# A minibinder against a Peregrinibacteria phosphohydrolase

The starting design was a 64-residue minibinder that laid two helices, their connecting loop and an N-terminal loop against a phosphohydrolase from unclassified Candidatus Peregrinibacteria. All structures and effects on binding described here were computed, and none was measured experimentally.

Target sequence (possibly one domain of the protein): MDVLIDALQQVVRLKELRRRGWVREQFDHPESVADHLSGSVLLGCILGSQLGVDVGRLVQILAVHDLAESDPEVGDIIPADNVLPEEKERREREAMRKLCKKFPKGDVIVGLWEEFEAGETPEAKAARQLERLDLALQTLEYEQKYQKDLSEFFDFVEKEMHDDLVRDIFFALKKRRPQM

Starting binder: MSYFYAENYSEEMVKKYIKALKRFMRRKQREAKKNGDKGEHSGYSMEDWYLLRYLEELLEEMQQ

Predicted starting complex, target first:
């Protein structure tokens, strides 16, 4: 019981962990990792039935895809720590194994995370599409709120959109960008 | 914000980190292409890509 409670408390840290991609932009209140996960899961629920995938599987993958960030060895890394990217990747895999051992069916959770990382199944590919769309939605929100040109984030997402529906939504989103 | 660099970062350390990050990103992209994902940024995260752009800008500033 205590081991499980410690693990659940670790997961809750995602609610306070700022998404690093926004930190350089110096926003007052950048989204948390949990905010991004929640947005991605909602997109899975809303759009998943139109993507030709198992919606239940899709949503589970989305819910856990950044779970490794809950481990301080991963989530507390900043660029100033000079942690090489291969070492960060190793820490992520170890973090997932260590955390999920504490769950009743932790091997299922590790498998969902690994499926996202591999990007091989239709569900994992759909999950990647939707988490990128969540990034685009958040980018538009910040452009409108702060009147700041965030074209580089839109350009990044555009090059990764492959699904017809997701692309259609993305391009409709771009038409709502403020003129700067 | 001191988030992005230690005050004693050298040009050499930044160049080394850029090199390592690019190698990692190319490996991830090769892996994604093997799985049929042909996107320009496939295989690596937005965070990796954004970090690379930050480091490249920092290096330009250090070389001026």
């Amino acid at each position: 019981m205590d081991v499980l409670i410690d693990a659940l408390q670790q997961v809750v840290r995602l609610k306070e962990l700022r998404r690093r991609g926004w930190v350089r932009e110096q926003f007052d209140h950048p989204e948390s990792v949990a905010d991004h996960l929640s947005g991605s899961v909602l997109l899975g629920c809303i759009l998943g039935s139109q993507l030709g995938v198992d919606v239940g599987r899709l949503v589970q993958i989305l819910a856990v895809h950044d779970l490794a960030e809950s481990d301080p060895e991963v989530g507390d890394i900043i660029p100033a720590d000079n942690v090489l990217p291969e070492e960060k990747e190793r820490r992520e895999r170890e973090a997932m194994r260590k955390l999920c051992k504490k769950f009743p069916k932790g091997d299922v959770i590790v498998g969902l995370w690994e499926e996202f990382e591999a990007g091989e199944t239709p569900e994992a590919k759909a999950a990647r599409q939707l988490e990128r769309l969540d990034l685009a939605l958040q980018t538009l929100e910040y452009e409108q709120k702060y009147q700041k040109d965030l074209s580089e984030f839109f350009d990044f997402v555009e090059k990764e959109m492959h699904d017809d529906l997701v692309r259609d939504i993305f391009f409709a989103l771009k038409k709502r960008r403020p003129q700067m | 914000m001191s988030y992005f660099y230690a005050e004693n970062y050298s040009e050499e350390m930044v160049k080394k980190y850029i090199k390592a990050l690019k190698r990692f990103m190319r490996r991830k992209q090769r892996e994604a292409k093997k799985n049929g994902d042909k996107g320009e940024h496939s295989g690596y995260s937005m965070e990796d890509w954004y970090l690379l752009r930050y480091l490249e800008e920092l290096l330009e500033e250090m070389q001026q």

The binder's N-terminal loop gathered around target Pro79, and helix 1 ran along the target from Val83 to Glu89. The connecting loop passed target Lys159, Glu160 and His162. Helix 2 set Met46 into a hydrophobic pocket and formed salt bridges nearby. Each variant was made from, and compared with, the best design so far, called the baseline.

## The connecting loop and aromatic contacts of the helices

G39V replaced a loop glycine that only grazed target Lys159, Glu160 and His162. Computed binding stayed about level, and the substitution was not kept. Val39 rested against target His162, but binder Glu40 lost its salt bridge to target Lys159, so gain and loss may have cancelled.

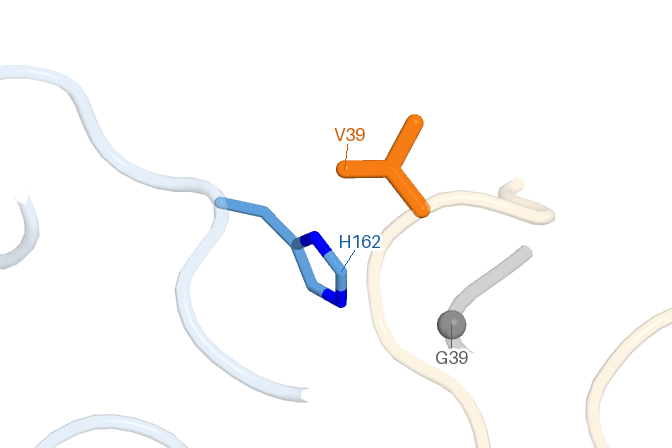
G39V beside target His162, with the old binder laid onto the new pose; the old residue is gray, the new one orange and the target blue. These views use one predicted model apiece and draw its polar contacts as dashes; a bond that most other predictions lack is treated as absent in the text.

M13E and W49K came together. Met13 had brushed target Asn82, while Trp49 had lain against target Glu152 and Phe156. The variant scored below the baseline. It could not be placed reliably on the target; losing the tryptophan's broad packing surface is a plausible cause, but the two substitutions were not separated.

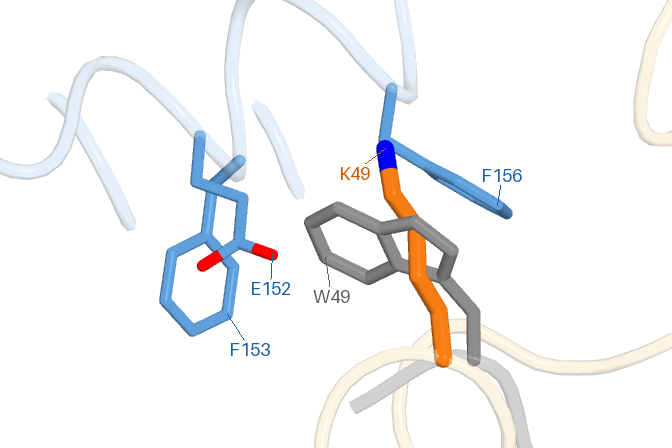
W49K with target Glu152, Phe153 and Phe156.

Another pair combined Y17E with E40V. Tyr17 had covered target Val83 and Leu84 and hydrogen-bonded to the Val83 backbone. Glu40 had made a salt bridge to target Lys159 and a backbone hydrogen bond to target Glu160. The pair was predicted to diminish binding. No dependable pose emerged, and the loss of either side chain could have been responsible.

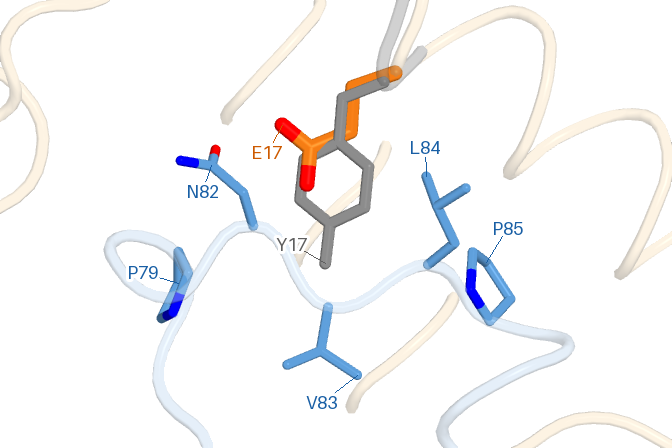
Y17E with target Pro79, Asn82, Val83, Leu84 and Pro85.

F24H altered the helix 1 ring that lay across target Pro85, Glu86 and Glu89. Computed binding went down. The pose was again uncertain, but histidine is smaller and more polar than phenylalanine and probably made a poorer cover for the proline and the glutamates' carbon chains.

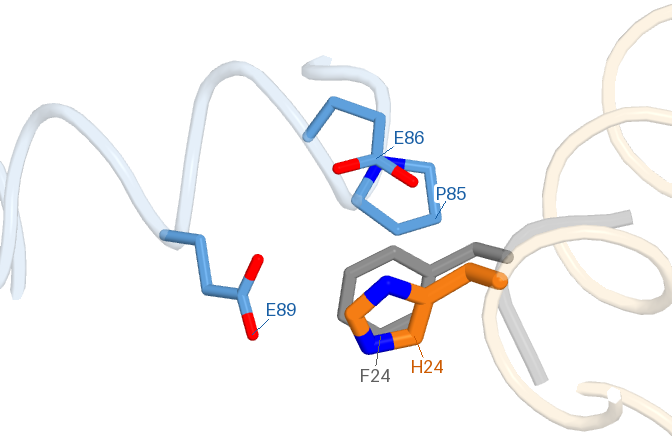
F24H with target Pro85, Glu86 and Glu89.

## The hydrophobic pocket and the two loops

M46F changed the helix 2 residue seated among target Gly21, Leu135, Phe153 and Phe156. It was predicted to boost binding and became the baseline. Phe46 touched the same residues, which suggests that a rigid aromatic ring fitted this phenylalanine-lined pocket more snugly than flexible methionine.

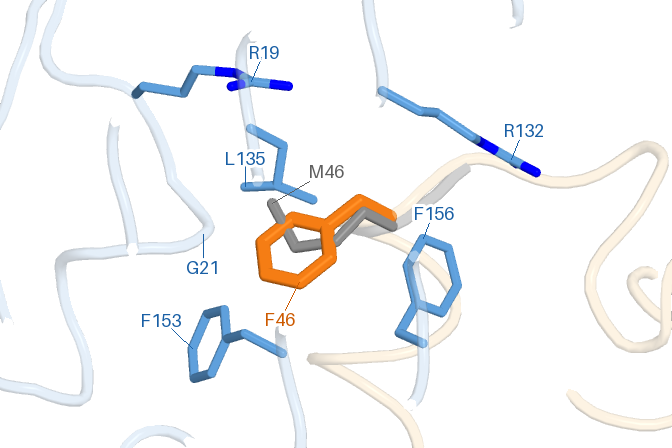
M46F among target Gly21, Leu135, Phe153 and Phe156.

F4Y added a hydroxyl to a ring that touched target Val23, Arg24 and Pro79. The calculation showed no real preference, so the baseline stood. Tyr4 contacted Arg24 and Pro79 but made no hydrogen bond to the target, leaving the hydroxyl with little apparent use.

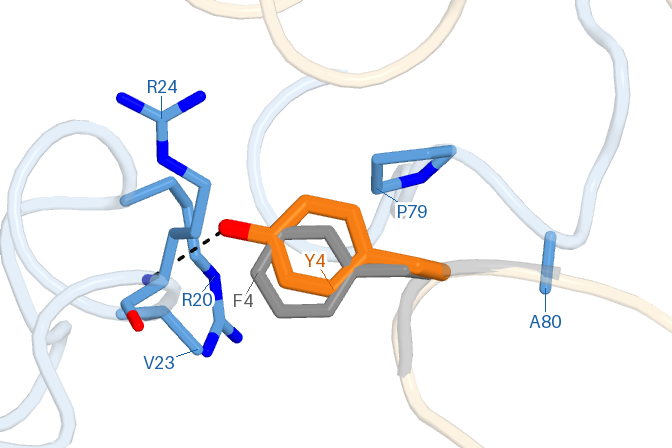
F4Y near target Val23, Arg24 and Pro79.

D37N removed a negative charge from the connecting loop. Asp37 had no stable target contact in this baseline, although in the starting design it had hydrogen-bonded to target His162 and sat near the like-charged Glu160. Computed binding went up sharply, and the substitution was carried forward. Asn37 hydrogen-bonded to target Lys125 and the backbone of Gly119. An amide can donate hydrogen bonds as well as accept them, which likely helped anchor the loop without adding charge to an acidic neighborhood.

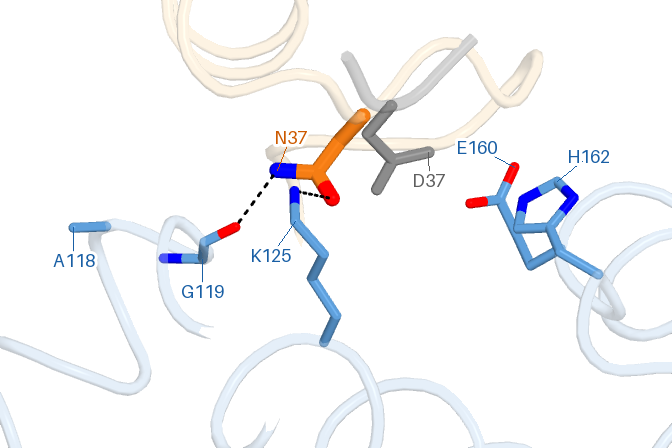
D37N with target Gly119, Lys125, Glu160 and His162.

N37H replaced that hydrogen-bonding asparagine, while E57L replaced a helix 2 glutamate that paired with target Arg24 and lay near target Glu152. The combination was a poorer predicted binder. His37 kept the bond to Gly119 but merely leaned on Lys125, and Leu57 scarcely reached Arg24. Each substitution gave up a polar interaction, so either or both may have mattered.

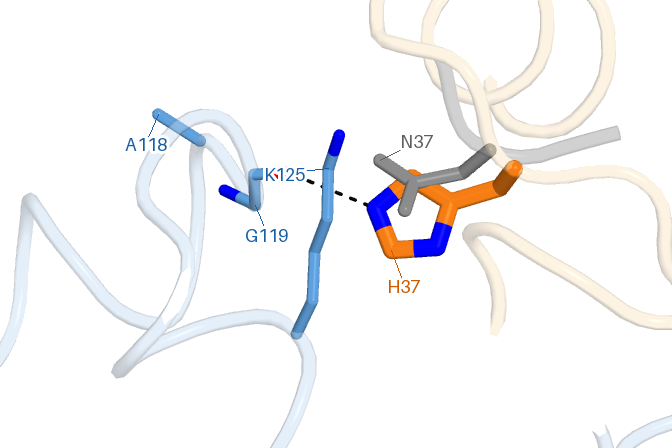
N37H with target Ala118, Gly119 and Lys125.

## Helix 1 and the N-terminus

M13F enlarged a residue in only glancing contact with target Asn82. The variant scored about the same as the baseline and was not adopted. Phe13 reached target Pro79 and Asn82, but binder Tyr3 let go of target Arg20, Val23 and Ile78. Packing seemed to have shifted without a net benefit.

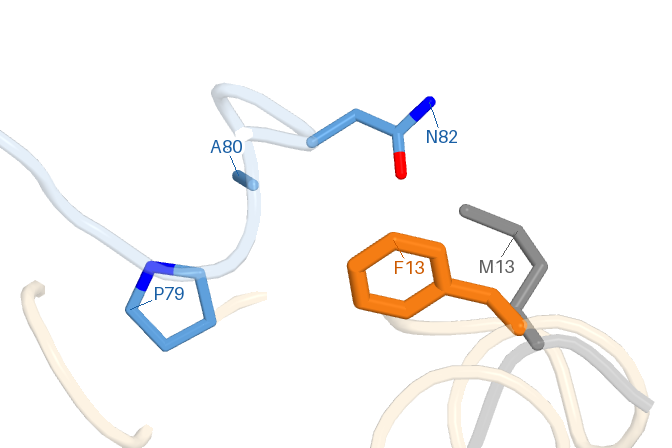
M13F with target Pro79, Ala80 and Asn82.

F24L put an aliphatic side chain in place of the ring over target Pro85, Glu86 and Glu89. Predicted binding was essentially unchanged, and Phe24 stayed. Leu24 still covered Pro85 and Glu86, although the salt bridge from binder Lys28 to Glu89 disappeared. Together with F24H, this suggested that nonpolar character mattered more here than aromaticity.

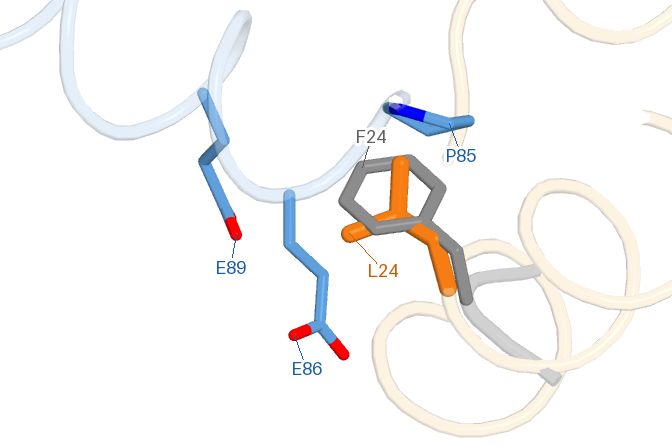
F24L with target Pro85, Glu86 and Glu89.

K28P exchanged the lysine that paired with target Glu89 and lay near target Arg93. It was strongly disfavored by the calculation. Pro28 made no lasting target contact, and binder Asn35 lost its hold on target Ala118 and Glu120. Proline lacks the backbone NH that a helix needs, so it probably distorted helix 1 as well as removing the charge pair.

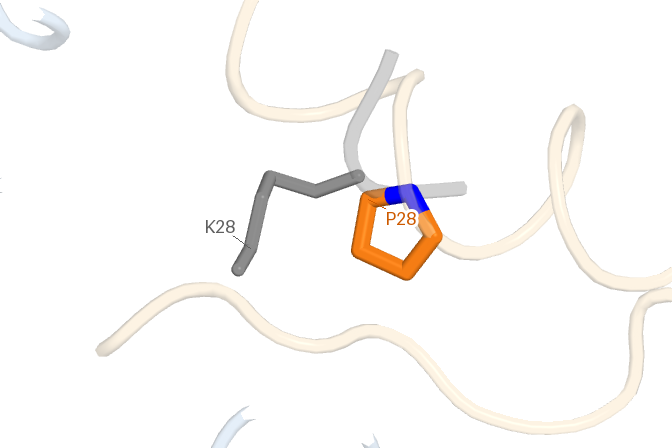
K28P, with the old binder laid onto the new pose and no target residue near enough to draw.

S2G trimmed a serine that lightly touched target Ile78. Computed binding hardly moved, leaving the baseline in place. Gly2 had no consistent partner on the target, as might be expected of a terminus that contributed little.

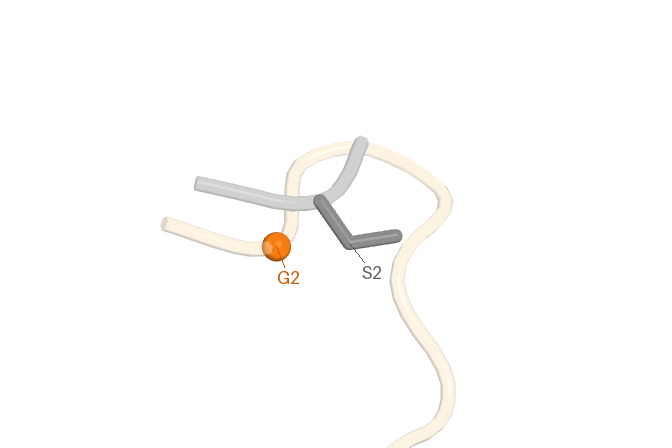
S2G, with no target residue within drawing range.

## Helix 2 and the surrounding contacts

F46I replaced the ring lodged among target Gly21, Leu135, Phe153 and Phe156. The variant scored below the baseline. Ile46 kept the leucine and phenylalanine contacts, but both it and binder Tyr50 lost touch with Gly21. Methionine and phenylalanine had each reached that glycine, so the shorter, β-branched isoleucine probably failed to span the pocket.

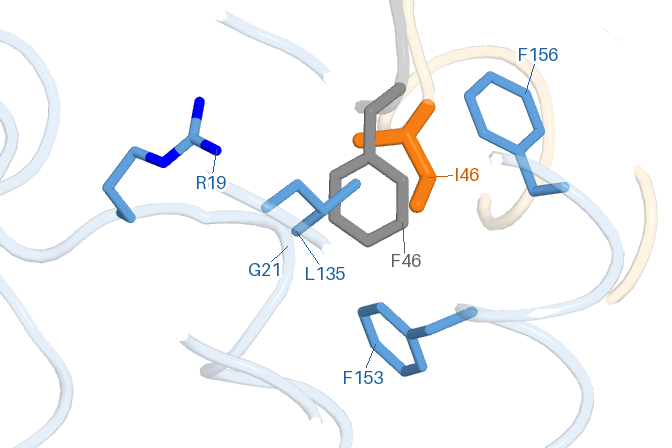
F46I among target Gly21, Leu135, Phe153 and Phe156.

F4Y was next combined with Y50A. Phe4 had rested on target Arg24 and Pro79. Tyr50 had packed against target Gly21, Arg24 and Phe153, with hydrogen bonds to Arg24 and Glu25. The pair was favored by the calculation, and both substitutions entered the baseline. Tyr4 lay on target Val23 and Pro79, Ala50 touched only Gly21, and binder Phe46 gained contacts with target Arg19 and Trp22.

Removing the bulky Tyr50 may have let Phe46 settle further into the pocket. The earlier neutral result for F4Y pointed toward Y50A, but that result came from a different baseline, and Y50A was never tried alone.

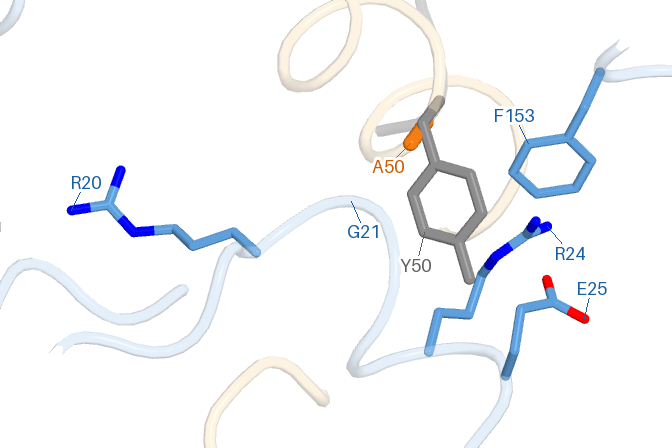
Y50A with target Gly21, Arg24, Glu25 and Phe153.

Y4F and N37D restored two starting residues. Tyr4 had touched target Val23 and Pro79, and Asn37 had hydrogen-bonded to target Gly119 and Lys125. Computed binding went down. Phe4 met target Arg20 and Val23, while Asp37 formed a salt bridge to Lys125 but lacked the bond to the Gly119 backbone. The earlier single substitutions made position 37 the likelier cause, suggesting that a charge pair could not replace the amide's hydrogen bonds.

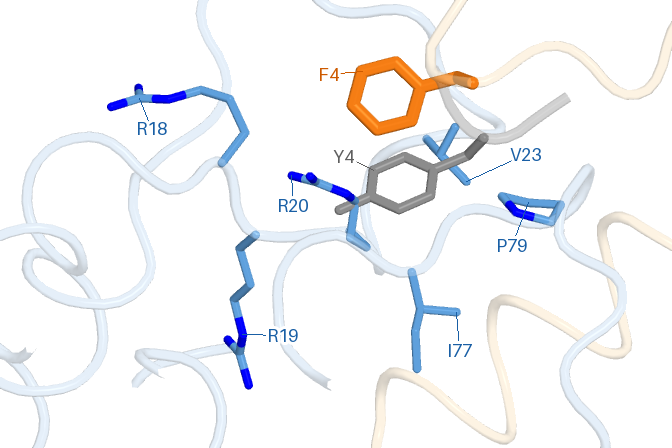
Y4F near target Arg20, Val23 and Pro79.

K28Q put a neutral, helix-compatible residue in place of the lysine paired with target Glu89. The result was a poorer predicted binder. Gln28 only skimmed Glu89, so the lost salt bridge was a likely cause, as it may partly have been with proline. That bridge had vanished without a net penalty in F24L, however, so it may not be the whole explanation.

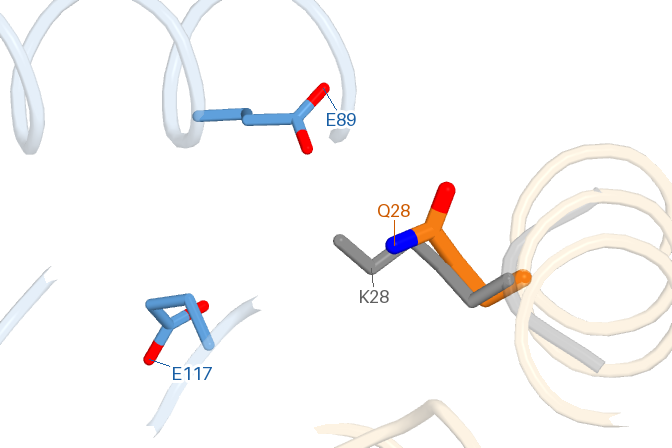
K28Q with target Glu89 and Glu117.

## The whole interface

The best design carried F4Y, D37N, M46F and Y50A. It was a far better predicted binder than the starting design, and its interface was modelled with confidence.

Final binder: MSYYYAENYSEEMVKKYIKALKRFMRRKQREAKKNGNKGEHSGYSFEDWALLRYLEELLEEMQQ

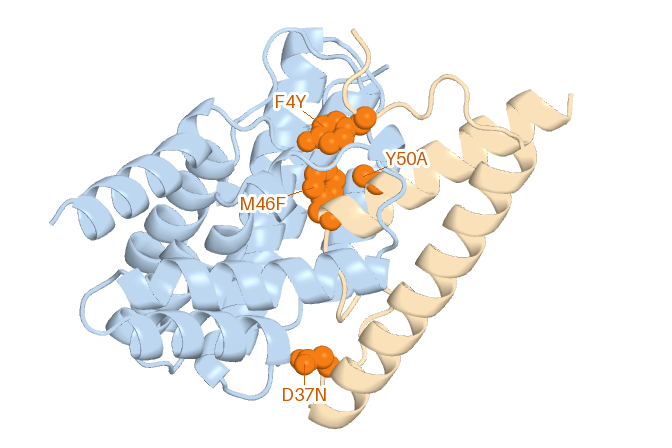
The final complex, with the target pale blue, the binder pale orange and the side chains that differ from the start as orange spheres.

The predictions most clearly favored two binder features: phenylalanine at position 46, spanning the target pocket from Gly21 to Leu135, Phe153 and Phe156, and a neutral amide at position 37, bonding to target Gly119 and Lys125. They also favored a small residue at position 50, at least alongside Tyr4. On helix 1, they preferred a nonpolar side chain at position 24 over target Pro85, and lysine at position 28 facing target Glu89. Binder Tyr17, Trp49 and Glu57 appeared worth keeping, although each was changed only as part of a pair.

The calculation disfavored isoleucine at position 46, aspartate at 37, histidine at 24, glutamine at 28 and, most strongly, proline at that same position in helix 1.